# Shaping a minibinder against a talin-2-like target

How can a binder grip a helical surface made largely of small side chains? On this talin-2-like target, alanines, threonines and valines lie among charged residues, so a partner must fit shallow nonpolar patches while accommodating the charges nearby.

Target sequence: MVTNVTSLLKTVKTVEDEAARGTRALEATIEAIKQEMRILSSMDPPEKRLPPEDLIRSTKPVTLLTAKAVAAGTSCRQDDIIAVANMSRKSVGDLIVTCKASAFGAESRETTERAMEVGRNTVAMYVELLVHVLSILQKPTHEGKQKLAHFSKRVATAVAELVQTAEAIK

Starting 85-residue minibinder: DDEEEEELTRKITRKALKFFEYAIEFQIAKERLERAKENGGEGEKELLEILKERYEEKKREFERAMEIYDRLLELYDRKKKKKRQ

Predicted starting complex, target first:
Amino acid sequence: MVTNVTSLLKTVKTVEDEAARGTRALEATIEAIKQEMRILSSMDPPEKRLPPEDLIRSTKPVTLLTAKAVAAGTSCRQDDIIAVANMSRKSVGDLIVTCKASAFGAESRETTERAMEVGRNTVAMYVELLVHVLSILQKPTHEGKQKLAHFSKRVATAVAELVQTAEAIK
Amino acid sequence: DDEEEEELTRKITRKALKFFEYAIEFQIAKERLERAKENGGEGEKELLEILKERYEEKKREFERAMEIYDRLLELYDRKKKKKRQ
């Protein structure tokens, strides 16, 4: 039996599966973060309260991940993309939960709502960065990779605003 | 006291932006070096040395920025802890 065509088709499928692993991981992560950030749109109380310094601390992993996401979008290496996706789920999830827990420590409902609004925007800017990385994986272009700096700057600006908002909590 | 906390928060904000900038530049320099090593042509030895030097420069800048930021976060934490007592 001559299996050269079958072996070639099997090799092509393996290459396609590996190229798609990063895309699938990133898509799943984006969707999971979008679902989790909904808690920042609800006035349901958190399970516990946390001080605003915890919220500020929770932004550091997001800063490091933003840099890693830019590098992953530049390299398009599947392992880098998968690592960014997995770490994003944890670090952004921690920020979401901490943001809500800290916001409910505020003395006024207005400050609580503002803190959650700024937290939602920070998460949204990070999601937009990941969506842009996804678009680069689907159609790599020099112009697309150049825009990584723009998206990363929007995350940085949002984080800076969140730090200032955390100070207003107490 | 409140004025000191506001000034500390403004300092943290400024250093967070610098931390972002240096973190991104370091990761890009790291990726360029790793890419050049994989492409490894002997005709690229001068480029490889330039990229190694830039990687080390950005690494030092990033580590210093992170240290400064971590110290500010620690100072903020101590002030808040003391105020609660």

Every structure here, and every gain, loss or tie in binding, is computed rather than measured. Each trial changes the binder, starting from the best design so far, called the baseline.

## Trial 1

Problem: What does Thr13→Met/Ile24→Leu/Ile28→Val/Tyr76→Lys do to the interaction?

Solution: It is predicted to loosen it greatly, so the baseline stays. The original Thr13, Ile24 and Ile28 touch target Ala160, Ala67 and Val70, while Tyr76 rests against target Glu53 and Ile56. The variant cannot be placed reliably, leaving the cause unclear.

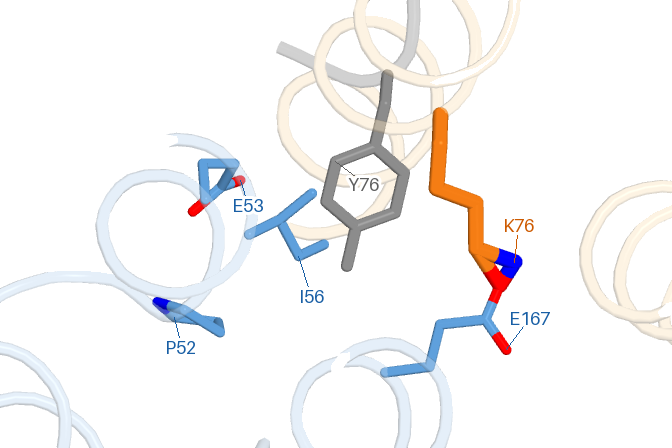
Tyr76→Lys near target Glu53, Ile56 and Glu167, with the old side chain gray, the new one orange and target residues blue. In every panel, a dashed line is a polar contact in that particular model; the description keeps to bonds found in a majority of the models.

## Trial 2

Problem: Does Ala16→Ile/Glu31→Val raise binding?

Solution: It does in the prediction, and both changes are kept. Ala16 has no steady partner, whereas Ile16 reaches target Val159, Ala160 and Val163. Val31 removes a negative charge near target Asp80 and adds contact with target Ala71. Added nonpolar burial and reduced repulsion may both contribute.

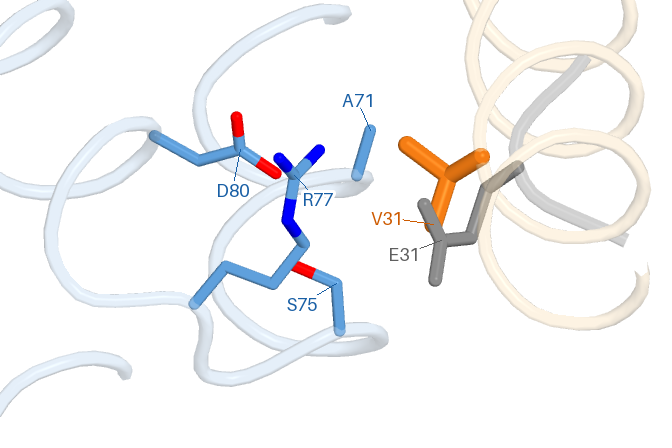
Glu31→Val near target Ala71, Ser75 and Asp80.

## Trial 3

Problem: Does the Gln27→Arg/Tyr76→Arg variant outperform the baseline?

Solution: No; its predicted binding is far weaker, and it is dropped. Arg27 retains glutamine's contacts but brings positive charge beside target Lys68. Arg76 forms a salt bridge with target Glu167 but loses tyrosine's packing against target Glu53 and Ile56. Either could be costly.

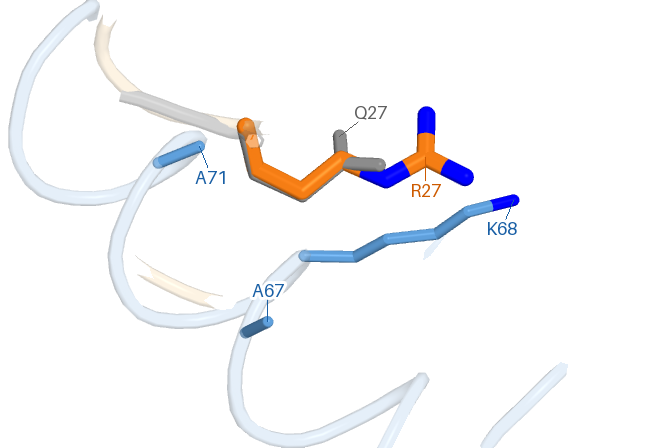
Gln27→Arg near target Ala67, Lys68 and Ala71.

## Trial 4

Problem: What happens to binding with Thr9→Ala/Phe20→Ile?

Solution: Predicted binding improves, and this becomes the baseline. Ala9 still touches target Glu167, without threonine's hydrogen bond. Ile20 keeps target Thr63 and Ala156 but loses the ring's other partners, while binder Thr13 gains a hydrogen bond to target Gln164. Perhaps smaller side chains let the helix settle better.

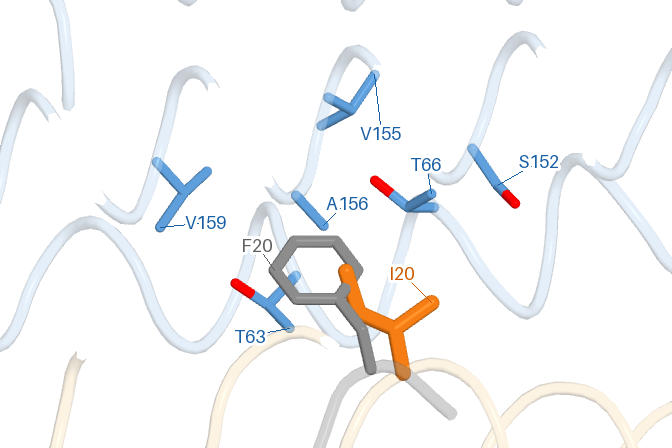
Phe20→Ile near target Thr63, Thr66, Ala156 and Val159.

## Trial 5

Problem: What does Ala23→Asn/Ile28→Asn/Arg35→Lys/Glu38→Asp do to the interaction?

Solution: It tightens the modelled interaction, and all four changes carry forward. Asn23 sits against target Ala67, which alanine only grazes. However, Asn28 loses target Ala71, Lys35 loses a hydrogen bond to target Ser75, and Asp38 loses a salt bridge to target Arg77. Elsewhere, binder Phe19 gains target Ala67, but these mixed shifts do not clearly explain the improvement.

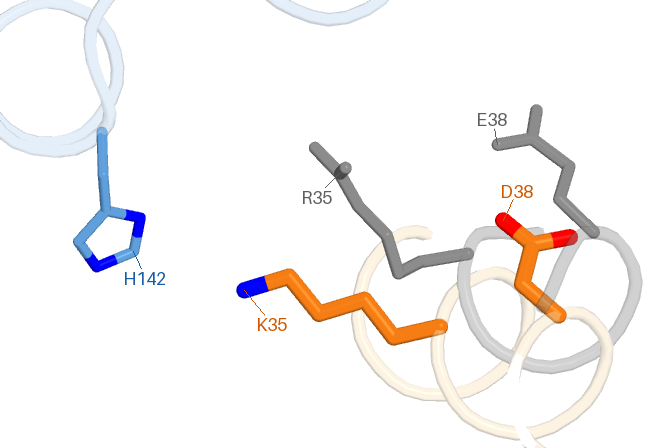
Arg35→Lys/Glu38→Asp near target His142, with the old binder laid onto the new pose.

## Trial 6

Problem: Does Leu17→Tyr/Asn23→Gln raise binding?

Solution: It lowers predicted binding, so the baseline stands. Tyr17 extends beyond leucine's partner, target Ala156, to Thr157 and Ala160, and Gln23 adds a hydrogen bond to the backbone of target Ala67. These extra contacts leave the decline unexplained.

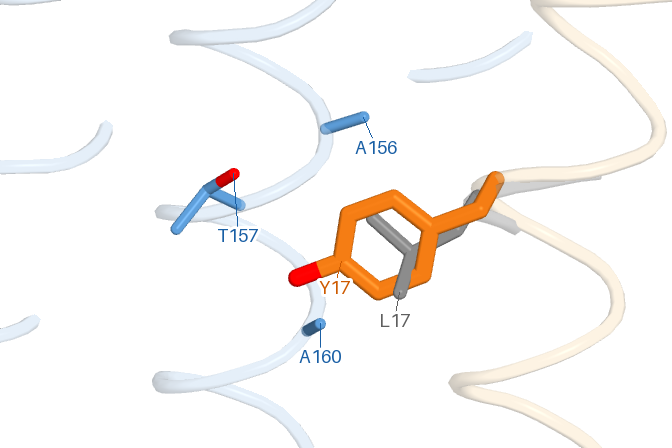
Leu17→Tyr near target Ala156, Thr157 and Ala160.

## Trial 7

Problem: Does the Phe19→Leu/Ile24→Ala variant outperform the baseline?

Solution: No; predicted binding is on par, and the baseline remains. Phe19 covers target Thr63, Leu64 and Ala67, whereas Leu19 only brushes Thr63. Ala24 gives up most of isoleucine's contact with target Ala149 and Lys153. This packing appears dispensable, or is offset as binder Ile20 reaches target Ala67.

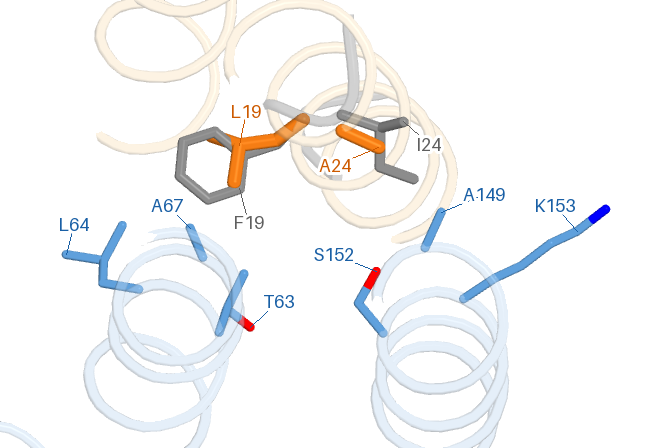
Phe19→Leu/Ile24→Ala near target Thr63, Leu64, Ala149 and Lys153.

## Trial 8

Problem: What happens to binding with Glu6→Arg/Arg10→Asn/Phe19→Trp/Tyr76→His?

Solution: Predicted binding deteriorates sharply, and nothing is kept. Arg6 nearly loses target Glu167, Asn10 gains a hydrogen bond to target Gln164, and Trp19 retains phenylalanine's partners. His76 still hydrogen-bonds to target Glu167 but lacks tyrosine's packing. That loss and tryptophan's bulk are plausible causes.

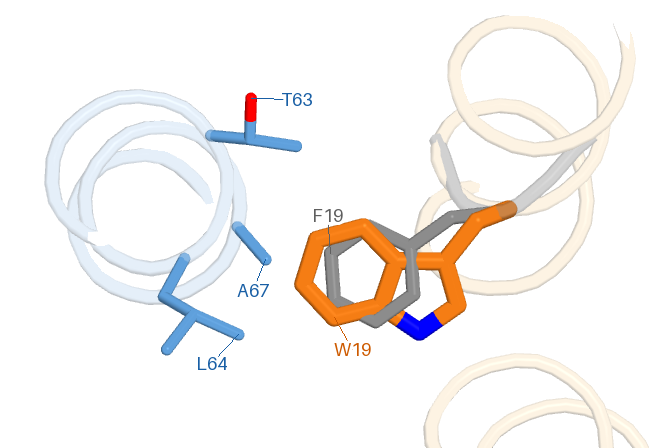
Phe19→Trp near target Thr63, Leu64 and Ala67.

## Trial 9

Problem: What does Phe19→Trp/Ile20→Val do to the interaction?

Solution: It greatly loosens the computed interaction, so the baseline stays. Trp19 again keeps the same partners, while the shorter Val20 loses target Thr66. The larger ring may fit poorly, or valine may leave a gap; the pair cannot tell us which.

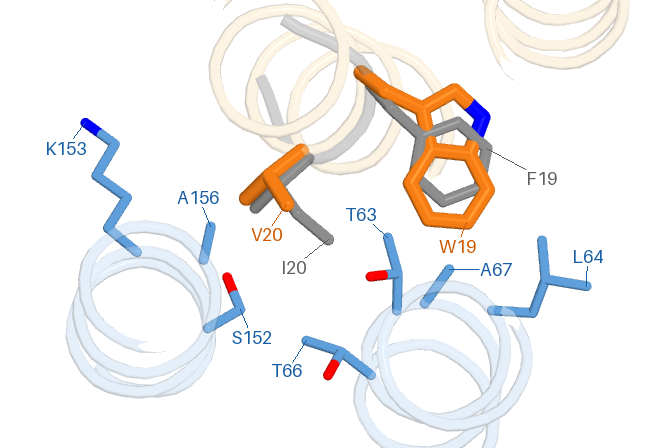
Phe19→Trp/Ile20→Val near target Thr63, Thr66, Ala67 and Ala156.

## Trial 10

Problem: Does Glu6→Ala/Gln27→Glu raise binding?

Solution: No; predicted binding is flat, and neither change is kept. Ala6 sheds both a like charge and most packing near target Glu167, effects that might cancel. Glu27 touches target Ala71 just as glutamine does.

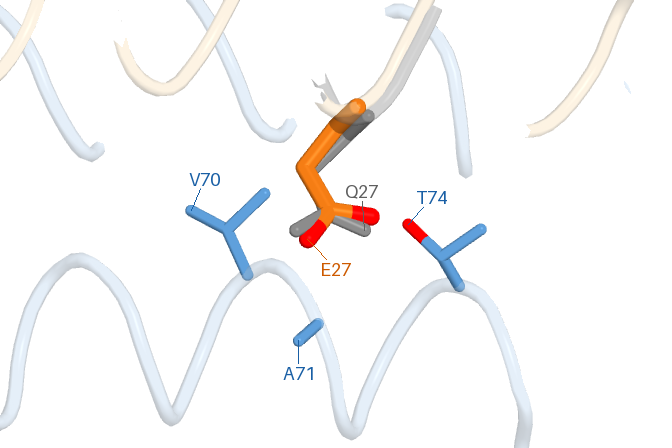
Gln27→Glu near target Val70, Ala71 and Thr74.

## Trial 11

Problem: Does the Asp77→Ala/Arg84→Lys variant outperform the baseline?

Solution: No; it is expected to bind about equally, and the baseline holds. Salt bridges from Asp77 to target Arg57 and from Arg84 to target Glu53 disappear, and the binder shifts. Such pairs may contribute little because water competes for their charges.

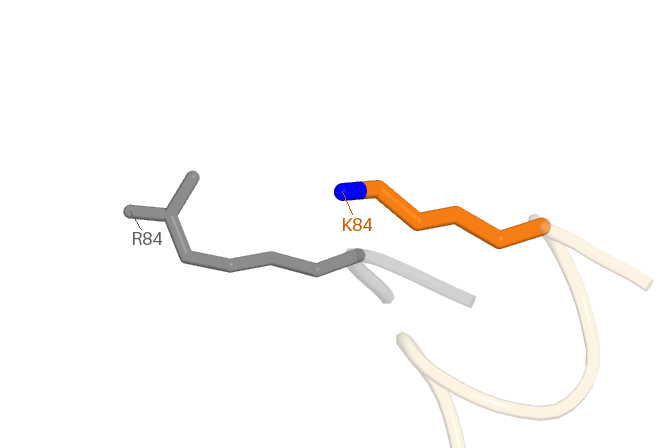
Arg84→Lys, with the old binder laid onto the new pose and no target residue close enough to draw.

## Trial 12

Problem: What happens to binding with Phe19→Trp/Ile20→Gln/Tyr69→Gln/Leu73→Phe?

Solution: Predicted binding falls steeply, and the variant is dropped. In the baseline, Phe19 and Ile20 pack across the site, Tyr69 hydrogen-bonds to target Thr63, and Leu73 lies against target Lys60. Burying a polar glutamine at position 20 could be costly, but no dependable structure emerges to support that.

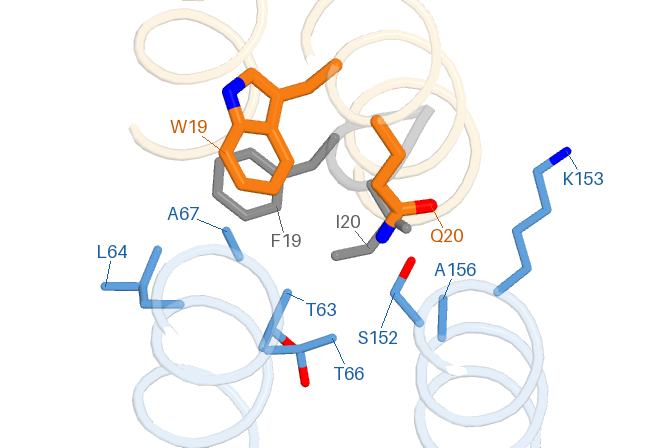
Phe19→Trp/Ile20→Gln near target Thr63, Thr66 and Ala156, with the variant laid onto the baseline's pose.

## Trial 13

Problem: What does Glu6→Met/Asn23→Ser/Met66→Gln/Asp70→Pro do to the interaction?

Solution: It loosens the predicted interaction severely, so nothing carries forward. The original residues meet target Glu167, Ala67, Leu64 and Lys60, respectively, but the variant's placement is uncertain. Proline lacks a backbone amide hydrogen and may disrupt the binder's second helix.

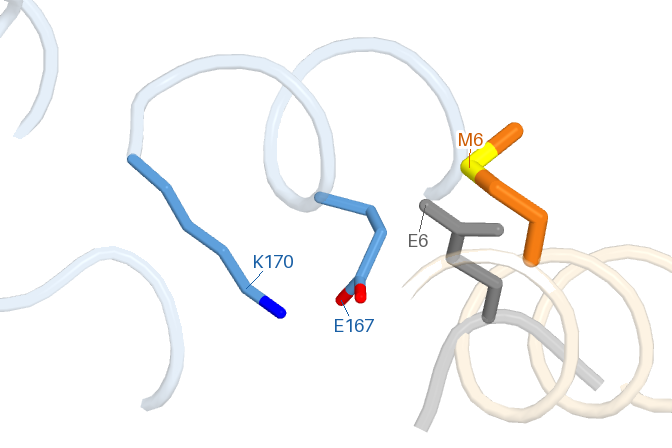
Glu6→Met near target Glu167 and Lys170.

## Trial 14

Problem: Does Thr13→Arg/Leu17→Ile/Phe19→Leu/Lys80→Val raise binding?

Solution: No; computed binding is about the same, and the baseline remains. Arg13 trades a hydrogen bond to target Gln164 for wider packing and a salt bridge with target Glu167. Ile17 and Val80 keep their predecessors' partners, while Leu19 again makes only light contact. Gains and losses may balance.

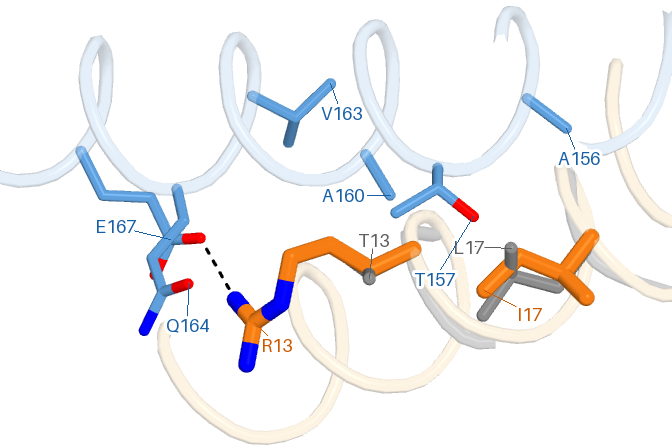
Thr13→Arg/Leu17→Ile near target Ala156, Ala160, Gln164 and Glu167.

## Trial 15

Problem: Does the Glu5→Asp/Ala9→Ser/Thr13→Val/Asp70→Phe variant outperform the baseline?

Solution: No; predicted binding is comparable, and the baseline stands. Asp5 remains a like charge near target Glu167. Ser9 and Val13 lose hydrogen bonds to target Gln164, though valine packs more widely. Phe70 swaps a salt bridge with target Lys60 for packing against Lys60 and Leu64. Nonpolar contact seems to compensate for the polar losses.

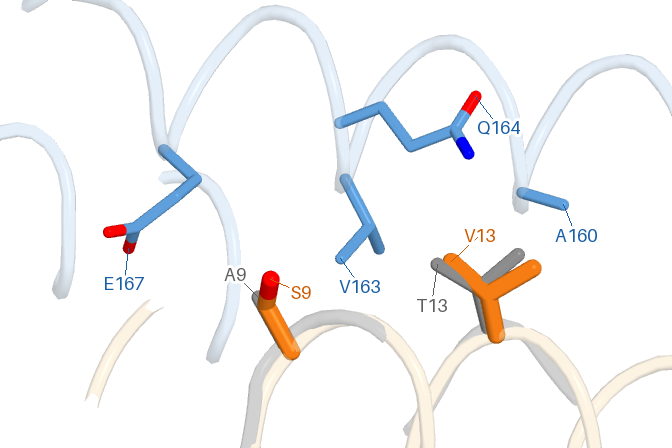
Ala9→Ser/Thr13→Val near target Ala160, Val163, Gln164 and Glu167.

## Trial 16

Problem: What happens to binding with Phe19→Ile/Ile20→Leu/Ile24→Leu/Gln27→Ser?

Solution: Binding is predicted to deteriorate, and the changes are dropped. Ile19 loses target Leu64 and Ala67, Leu20 loses target Thr66, Leu24 loses target Lys153, and Ser27 loses target Ala71. Thinner packing probably outweighs new hydrogen bonds from binder Tyr69.

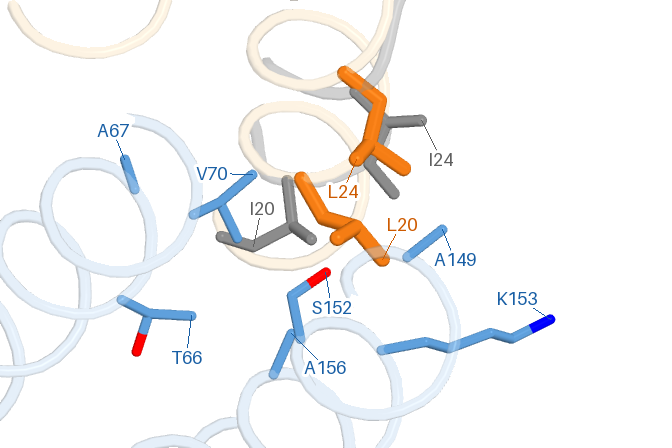
Ile20→Leu/Ile24→Leu near target Thr66, Ala149, Lys153 and Ala156.

## What this target wants

The best design is that of trial 5, which includes the changes from trials 2 and 4 and is predicted to bind far better than the start.

Final sequence: DDEEEEELARKITRKILKFIEYNIEFQNAKVRLEKAKDNGGEGEKELLEILKERYEEKKREFERAMEIYDRLLELYDRKKKKKRQ

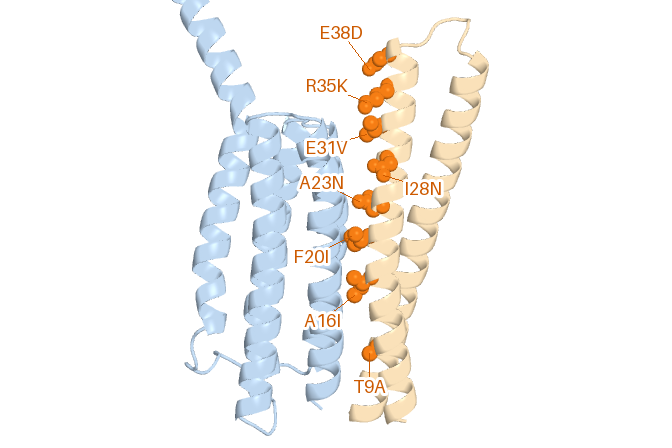
The final complex, with the target pale blue, the binder pale orange and side chains that differ from the start as orange spheres.

On the binder's first helix, the predictions favor medium-sized nonpolar side chains: Ile16 against target Ala156 and Val159, and Ile20 between target Thr66 and Ala156. Binder Ala9, Leu17 and Asn23 flank this core, and position 19 accepts phenylalanine or leucine. On the second helix, they favor Tyr76, which combines packing against target Glu53 and Ile56 with a hydrogen bond to target Glu167. Binder Tyr69 and Leu73 cover target Lys60, while the salt bridges from binder positions 70, 77 and 84 appear replaceable.

The predictions argue against tryptophan at 19, replacing Ile20 or Tyr76, positive charge beside target Lys68, and proline within a helix. Because every trial combines changes, these preferences are inferences, strongest where a pattern repeats.